This site on an N-acetyltransferase domain-containing protein asks a binder to do two kinds of chemistry at once: satisfy exposed backbone groups with hydrogen bonds, and cover aromatic side chains that lie among charged ones. The structures and binding outcomes described here are all computed, and none is measured.

Target sequence: MKLEEIQIRETSVNDFADIMEVEKTAFGYDKEAELVADLLKDPSAEPRLSLLARYNGKAVGHILFTKVEIEGAAIQPLIHILAPLAVIPDFQKQGIGGLLIRKGIQMLKEKGTKLVFVLGHKEYYPRHGFIQNAQGMGYPTPYPYPTPAEYAEYWMIQALTDEELAKGRIKCADALFKPEHWRE

Starting minibinder, 70 residues: QPEWTSPRLFVLFMRLDRELRRMEEGGGSPEAIERVRELLRRLRARNPDGSPEVRELFRRAEEMLARLSQ

Computed backbone of the complex, before any changes:
Amino acid sequence: MKLEEIQIRETSVNDFADIMEVEKTAFGYDKEAELVADLLKDPSAEPRLSLLARYNGKAVGHILFTKVEIEGAAIQPLIHILAPLAVIPDFQKQGIGGLLIRKGIQMLKEKGTKLVFVLGHKEYYPRHGFIQNAQGMGYPTPYPYPTPAEYAEYWMIQALTDEELAKGRIKCADALFKPEHWRE
Amino acid sequence: QPEWTSPRLFVLFMRLDRELRRMEEGGGSPEAIERVRELLRRLRARNPDGSPEVRELFRRAEEMLARLSQ
Repeated sequence: MKLEEIQIRETSVNDFADIMEVEKTAFGYDKEAELVADLLKDPSAEPRLSLLARYNGKAVGHILFTKVEIEGAAIQPLIHILAPLAVIPDFQKQGIGGLLIRKGIQMLKEKGTKLVFVLGHKEYYPRHGFIQNAQGMGYPTPYPYPTPAEYAEYWMIQALTDEELAKGRIKCADALFKPEHWRE
Repeated sequence: QPEWTSPRLFVLFMRLDRELRRMEEGGGSPEAIERVRELLRRLRARNPDGSPEVRELFRRAEEMLARLSQ
């Protein structure tokens, strides 16, 4: 597989079946696909950015960014959270995840996004510009999912601007607040 | 390297790691052993090739279960 042959495009409603198949295949369970389905129809997640990666017409990866707000901020800057990122098993470890992240961040920056958050593996996301311990920088995780101090490195942030921004707890789209997405 | 993420996967990872830390500090009960076994099964089924952090967590969990099951 040659990485330059991967085509990444923003999704439309016609891509829904491919998105579901990628998400289900990457995680081995329907829960992440169900979350994505909920987020794609959730008005509180707008504006969102959904990208599919394709190789020779086959959908092999998906990334979704949805709106977040800062609790108590009088002016809400454009802010996103990355959830989920999916690459199907046969195509993992070949750089497709990095392409999806970099393309997504580029497009979000062009649209005026100021911050991007991710809850994910602490050794992976810093390679793509994320800084560990967003909570220590004044951005606690959203309710109902407080991140204990010993796991602070997994809640990460990337600033796409040098502006000083209001600090506070993150409020995600309604679908992402459902307890089943944050707890067993 | 992990090219997937979701809040639920992280919650499973965190819960398993916290249970193991508690057991490594001397808190292994029959109920705790069963929770670790179930969390390990669920996390492994959803992330079989996991990141180095997840693979190390699997190793710790299997080692602990083997020790406490005997």

The binder's N-terminal loop runs along target L85 and V87, while its first helix reaches from target F27 and W182 to Y151 and Y154. Each round edits the parent, the best design up to that point. Edits always refer to binder residues.

Round 1 combines R21K and R46Y, and predicted binding is improved. In the loop after helix 2, arginine 46 lies against target Y29 and forms a salt bridge with E32. Tyrosine keeps both partners, now hydrogen bonding to E32, and also reaches target F27, so a ring with a polar tip plausibly suits this mixed patch. Binder N47 gains a backbone hydrogen bond to F27. Position 21, on helix 1, only grazes the target with either residue. Both edits are kept.

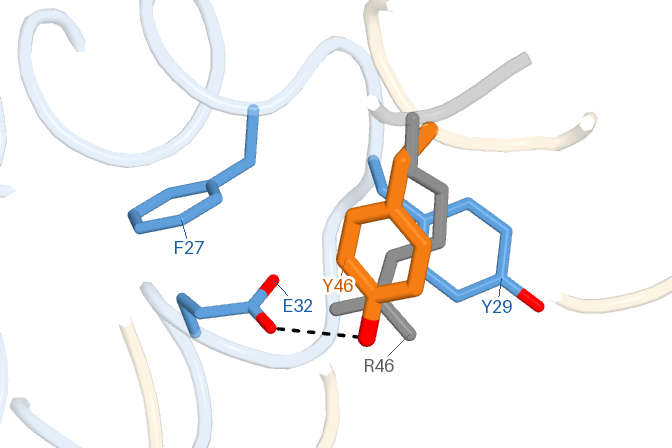
R46Y beside target F27, Y29 and E32, with the old side chain gray, the new one orange and target residues blue. Dashes in these pictures mark polar contacts in a single prediction; only those that persist from model to model count as bonds in the text.

Round 2, T5F with S6I, is disfavored by the calculation. In the N-terminal loop, phenylalanine 5 trades threonine's backbone bond to target L85 for one to L119, leaving Y125 for the surface around H121. Isoleucine 6 cannot make serine's hydrogen bond to target E32, and binder E3 loses its bonds to the backbone of target K93 and G95. The added nonpolar contact seems a poor exchange for this polar network.

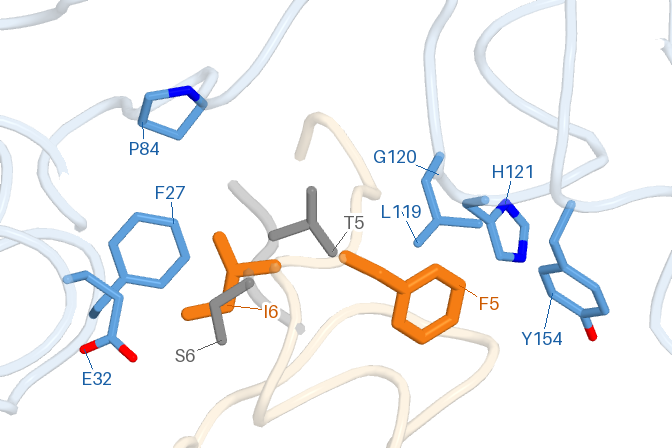
T5F and S6I near target F27, E32, L119 and H121, with the old binder laid onto the new pose.

In round 3, N47D and E53A score below the parent. Loop residue 47 gives up its backbone bond to target F27 and retains only a glancing contact. On helix 3, alanine 53 removes a possible repulsion from target E123, but also a hydrogen bond to H121. Either lost bond could account for the result.

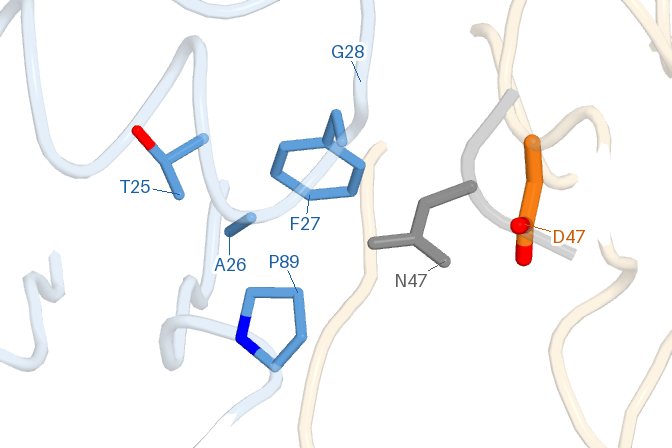
N47D next to target T25, A26 and F27.

Round 4 brings W4H and A45K, which are predicted to improve binding. Histidine 4 preserves tryptophan's contact with target F27 and its hydrogen bond to Q92, and adds A26. Residue 45, on helix 2, rests against target Y29 before and after. Binder T5 gains a hydrogen bond to target Y125, so the smaller ring may let the loop settle, although the two edits cannot be separated. Both pass into the parent.

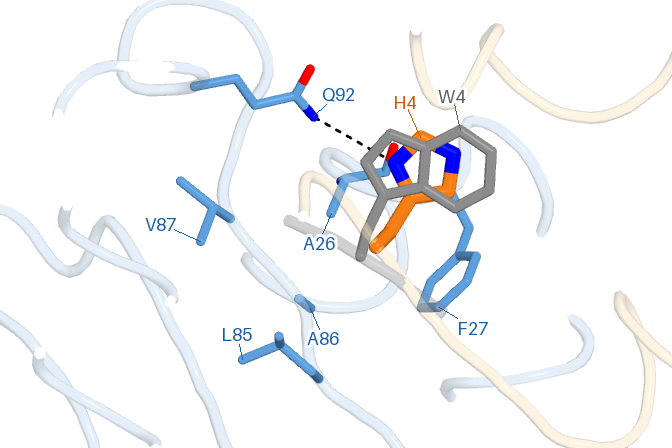
W4H among target A26, F27, V87 and Q92.

With P2N and N47G in round 5, predicted binding is reduced. Residue 2 moves from target Y124 to H121. In the parent, N47 hydrogen bonds to the backbone of target T25, A26 and F27, whereas glycine holds no lasting contact. Removing the amide and making the loop more flexible probably releases this attachment.

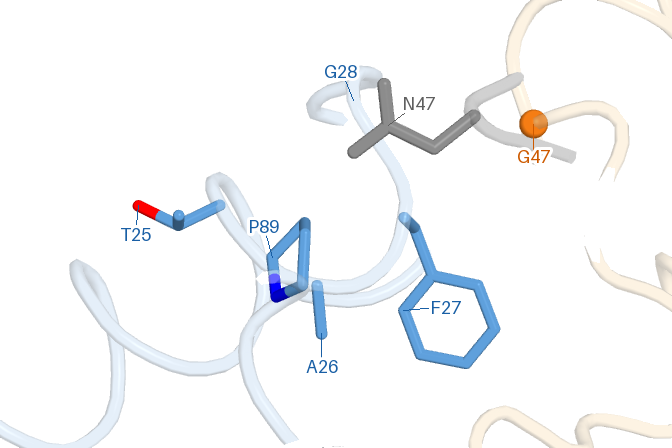
N47G facing target T25, A26 and F27.

Round 6 pairs T5N with M14F and scores below the parent. Asparagine 5 retains threonine's bonds to target L85 and Y125 and adds one to the L119 backbone. On helix 1, phenylalanine 14 extends methionine's contacts with target L119 and Y151 to T147 and Y154. These local gains do not explain the outcome. The cost may lie elsewhere, since binder N47 loses its bonds to target T25 and F27.

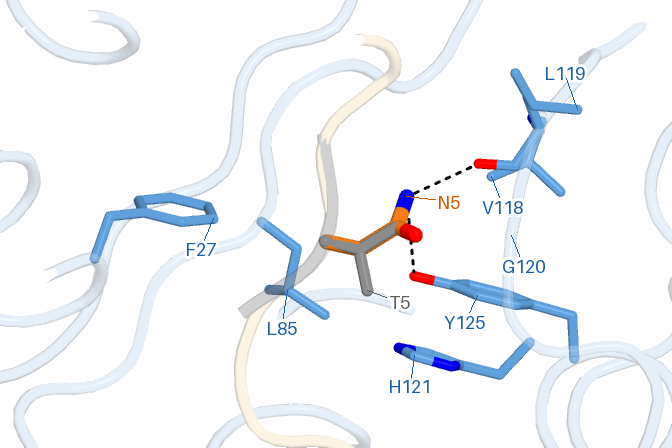
T5N with target L85, L119 and Y125.

M14W and K21D, in round 7, are predicted to impair binding greatly. Tryptophan 14 keeps target L119 and Y151 and adds T147 and P148, but the binder shifts: its F13 leaves target Y154, and its R18 leaves P148 and Y151. Aspartate 21 loses lysine's faint contact with Y151. The bulky indole may be displacing helix 1, though the charge reversal could contribute.

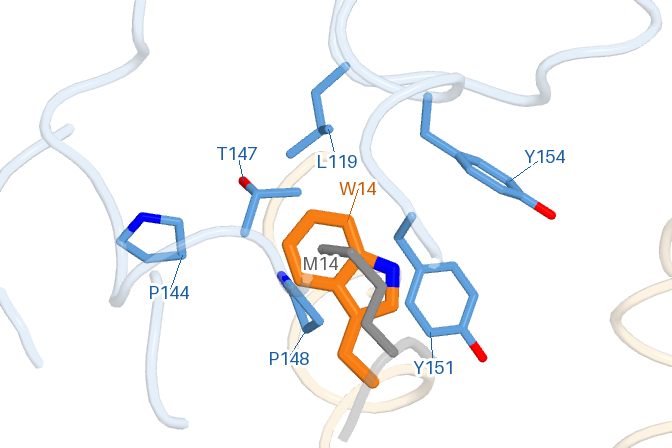
M14W near target L119, T147, P148 and Y151.

Round 8 tries R8E and L12V, and the calculation strongly disfavors them. Near the start of helix 1, arginine 8 lies against target W182, donates hydrogen bonds to the backbone of H181 and R183, and pairs with E184. Glutamate exchanges these for a salt bridge with target K31, close to the like charge of E32. Residue 12 only brushes E184 in either form, making position 8 the likelier cause.

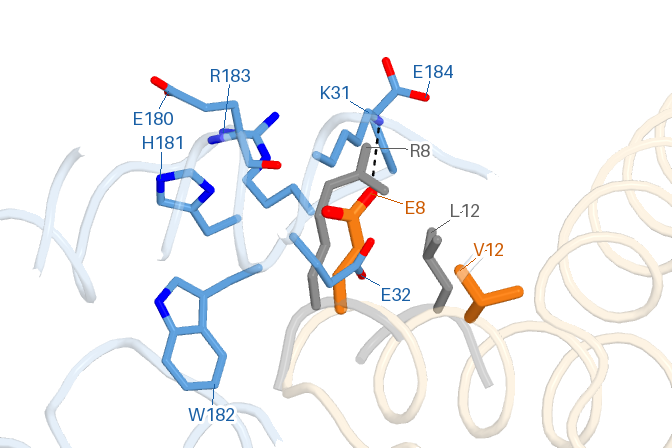
R8E and L12V with target K31, E32 and E180 through E184.

In round 9, F10H with R18K scores far below the parent. On helix 1, phenylalanine 10 covers target L119, G120, H121 and Y154, of which histidine keeps L119 and Y154. Residue 18 exchanges arginine's packing against target P148 and Y151 for a backbone hydrogen bond to Y151. Binder R8 also loses its salt bridge to target E184. The large drop may reflect several losses adding up along the helix.

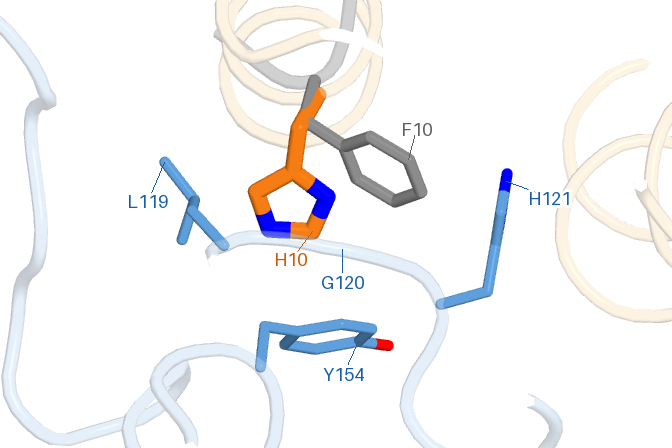
F10H against target L119, G120, H121 and Y154.

Round 10 introduces P2D and D17N, leaving predicted binding essentially unchanged. Aspartate 2 only skims target Y124, where proline sits closely, and asparagine 17 on helix 1 loses aspartate's hydrogen bond to target Y151. Either these contacts matter little, or new ones, such as binder P7 with target L35, compensate. The parent is retained.

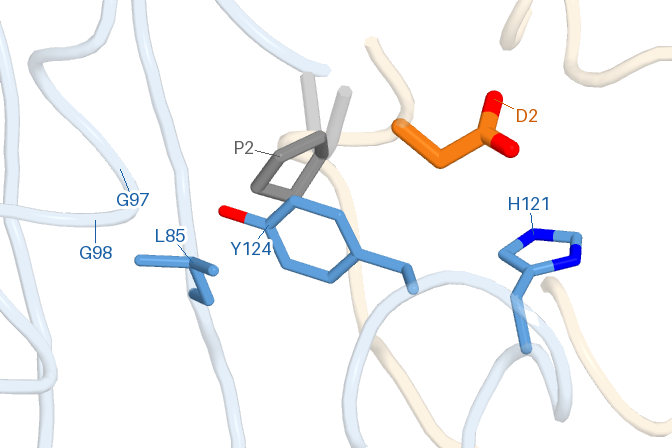
P2D near target H121 and Y124.

F10Q and M14F together, in round 11, are predicted to impair binding. Glutamine 10 keeps most of the ring's neighbors and hydrogen bonds to the backbone of target H121, while phenylalanine 14 adds target Y154 and a backbone bond to Y151. Further off, binder R8 loses its bonds to target H181 and R183. As in rounds 6 and 7, a ring at position 14 comes with losses elsewhere, which suggests that it fits at the expense of other contacts.

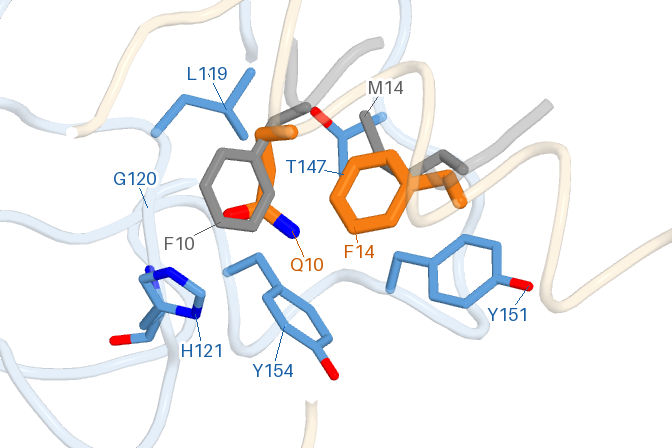
F10Q and M14F beside target L119, H121, Y151 and Y154.

Round 12 makes F13L and D49Q, and predicted binding is sharply reduced. Phenylalanine 13 on helix 1 leans on target Y154, and aspartate 49, in the loop before helix 3, hydrogen bonds to target H121. Neither replacement stays in touch with the target, and nothing is gained in return. At least one of these modest-looking contacts appears to be important.

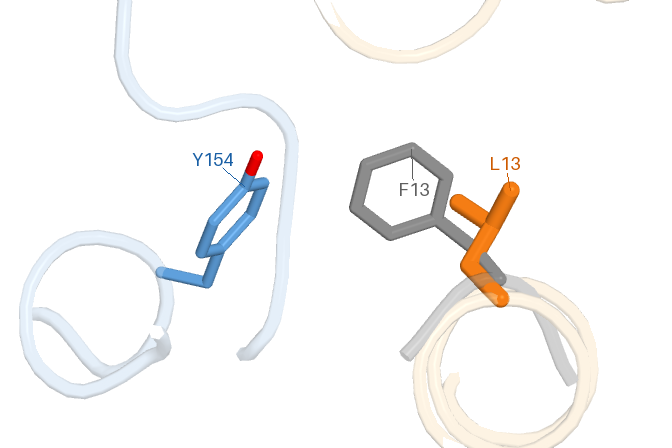
F13L opposite target Y154.

Round 13, R8K plus R18Y, is heavily disfavored by the calculation. The parent's arginines engage the target's C-terminal residues from position 8 and its P148 and Y151 from position 18. The variant cannot be placed reliably, so there are no new contacts to read. Lysine preserves charge but lacks arginine's broad array of hydrogen bond donors, a possible explanation that remains entangled with the change at 18.

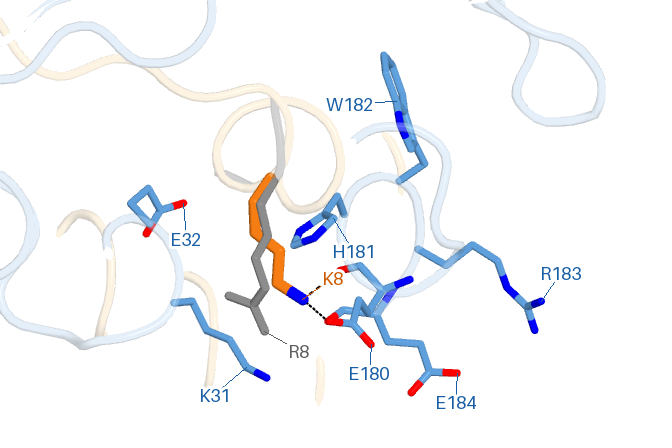
R8K with target K31, H181, W182, R183 and E184.

In round 14, Q1G and R42E score above the parent. The terminal residue is marginal to the interface either way. On helix 2, residue 42 switches from target E184 to Y29, where glutamate both packs and forms a hydrogen bond. Binder R8 trades its salt bridge with target E184 and its bonds to H181 and R183 for a bond to the E184 backbone, while binder R15 takes up the backbone of R183. The extra hold on Y29 may supply the gain. Both edits are carried forward.

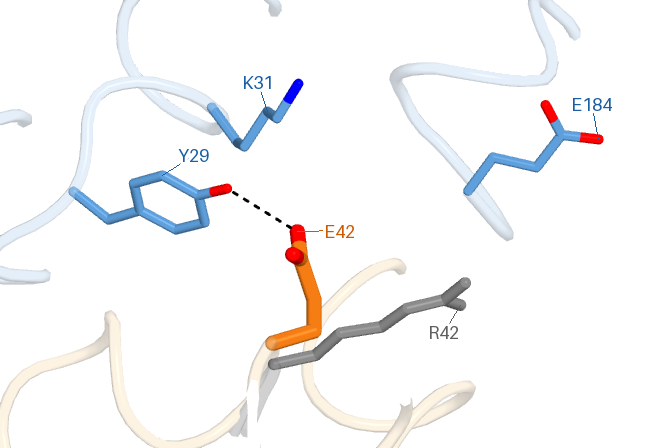
R42E with target Y29, K31 and E184.

Round 15 tests F10D and K45F, which score far below the parent. The original residues cover the target's L119 to H121 stretch and Y154 from position 10, and Y29 from position 45. The modelled complex is too uncertain to show what replaces those contacts. Burying a short, charged side chain beside L119 would probably be costly, but K45F may share the responsibility.

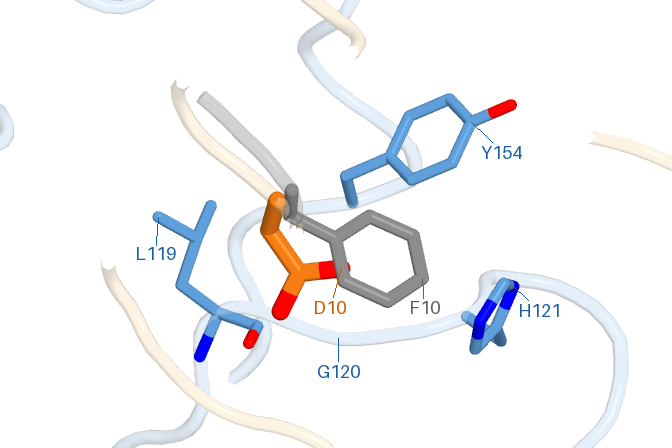
F10D near target L119, G120, H121 and Y154.

With H4P and F10Q in round 16, the design scores about level with the parent. Proline 4 keeps target F27 but loses A26 and the hydrogen bond to Q92. Glutamine 10 still covers target L119, G120 and Y154, though not H121. An aromatic ring therefore seems dispensable at both positions, at least in this combination, which casts more suspicion on M14F in round 11. Neither edit is adopted.

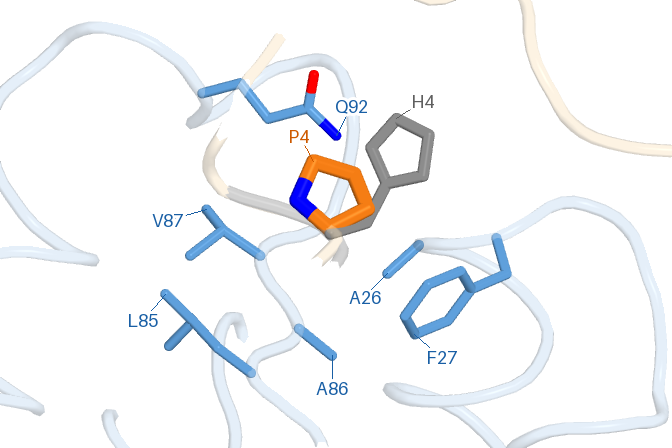
H4P among target A26, F27 and Q92.

The best design comes from round 14. It carries Q1G, W4H, R21K, R42E, A45K and R46Y, scores far above the starting design, and has a confidently predicted interface.

Final sequence: GPEHTSPRLFVLFMRLDRELKRMEEGGGSPEAIERVRELLRELRKYNPDGSPEVRELFRRAEEMLARLSQ

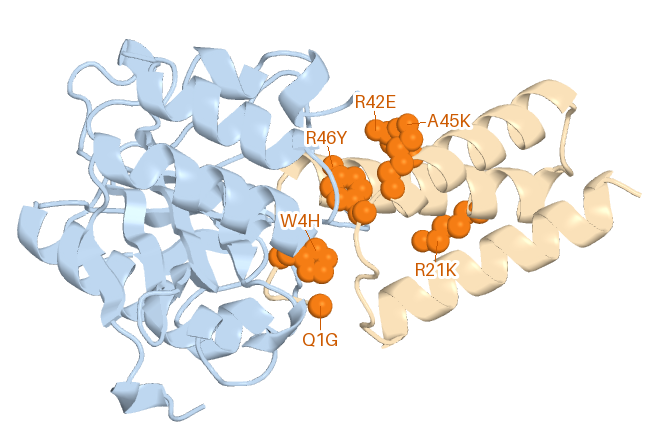
The whole final complex, with the target pale blue, the binder pale orange and the side chains that differ from the start as orange spheres.

The predictions favor a binder that holds the target's exposed backbone with polar groups. In the N-terminal loop, binder E3 and T5 pair with target V87 and L85, and binder S6 offers a hydroxyl to target E32. Binder N47 secures the target backbone from T25 to F27, and binder R8 bonds to the target's C-terminal backbone. Every variant that changes position 5, 6, 8 or 47 is disfavored, although all edits come in pairs and individual roles remain inferences.

Around target F27, Y29 and E32, the calculation prefers side chains that both pack and hydrogen bond, as binder Y46 and E42 do. Across target L119, Y151 and Y154, it prefers an uncharged residue with enough reach at binder position 10 (phenylalanine, with glutamine tolerated in one pairing), phenylalanine at 13, flexible methionine at 14 and arginine at 18, with binder D49 bonding to target H121 nearby. Binder positions 1, 2, 4 and 17 look more permissive.

The predictions argue against bulky nonpolar residues at binder positions 5 and 6, acids at 8 or 10, and rings at 14. They also call for care with conservative swaps, since the pairs containing R8K, R18K and F13L all lose heavily, and with edits that add local contacts while loosening hydrogen bonds elsewhere.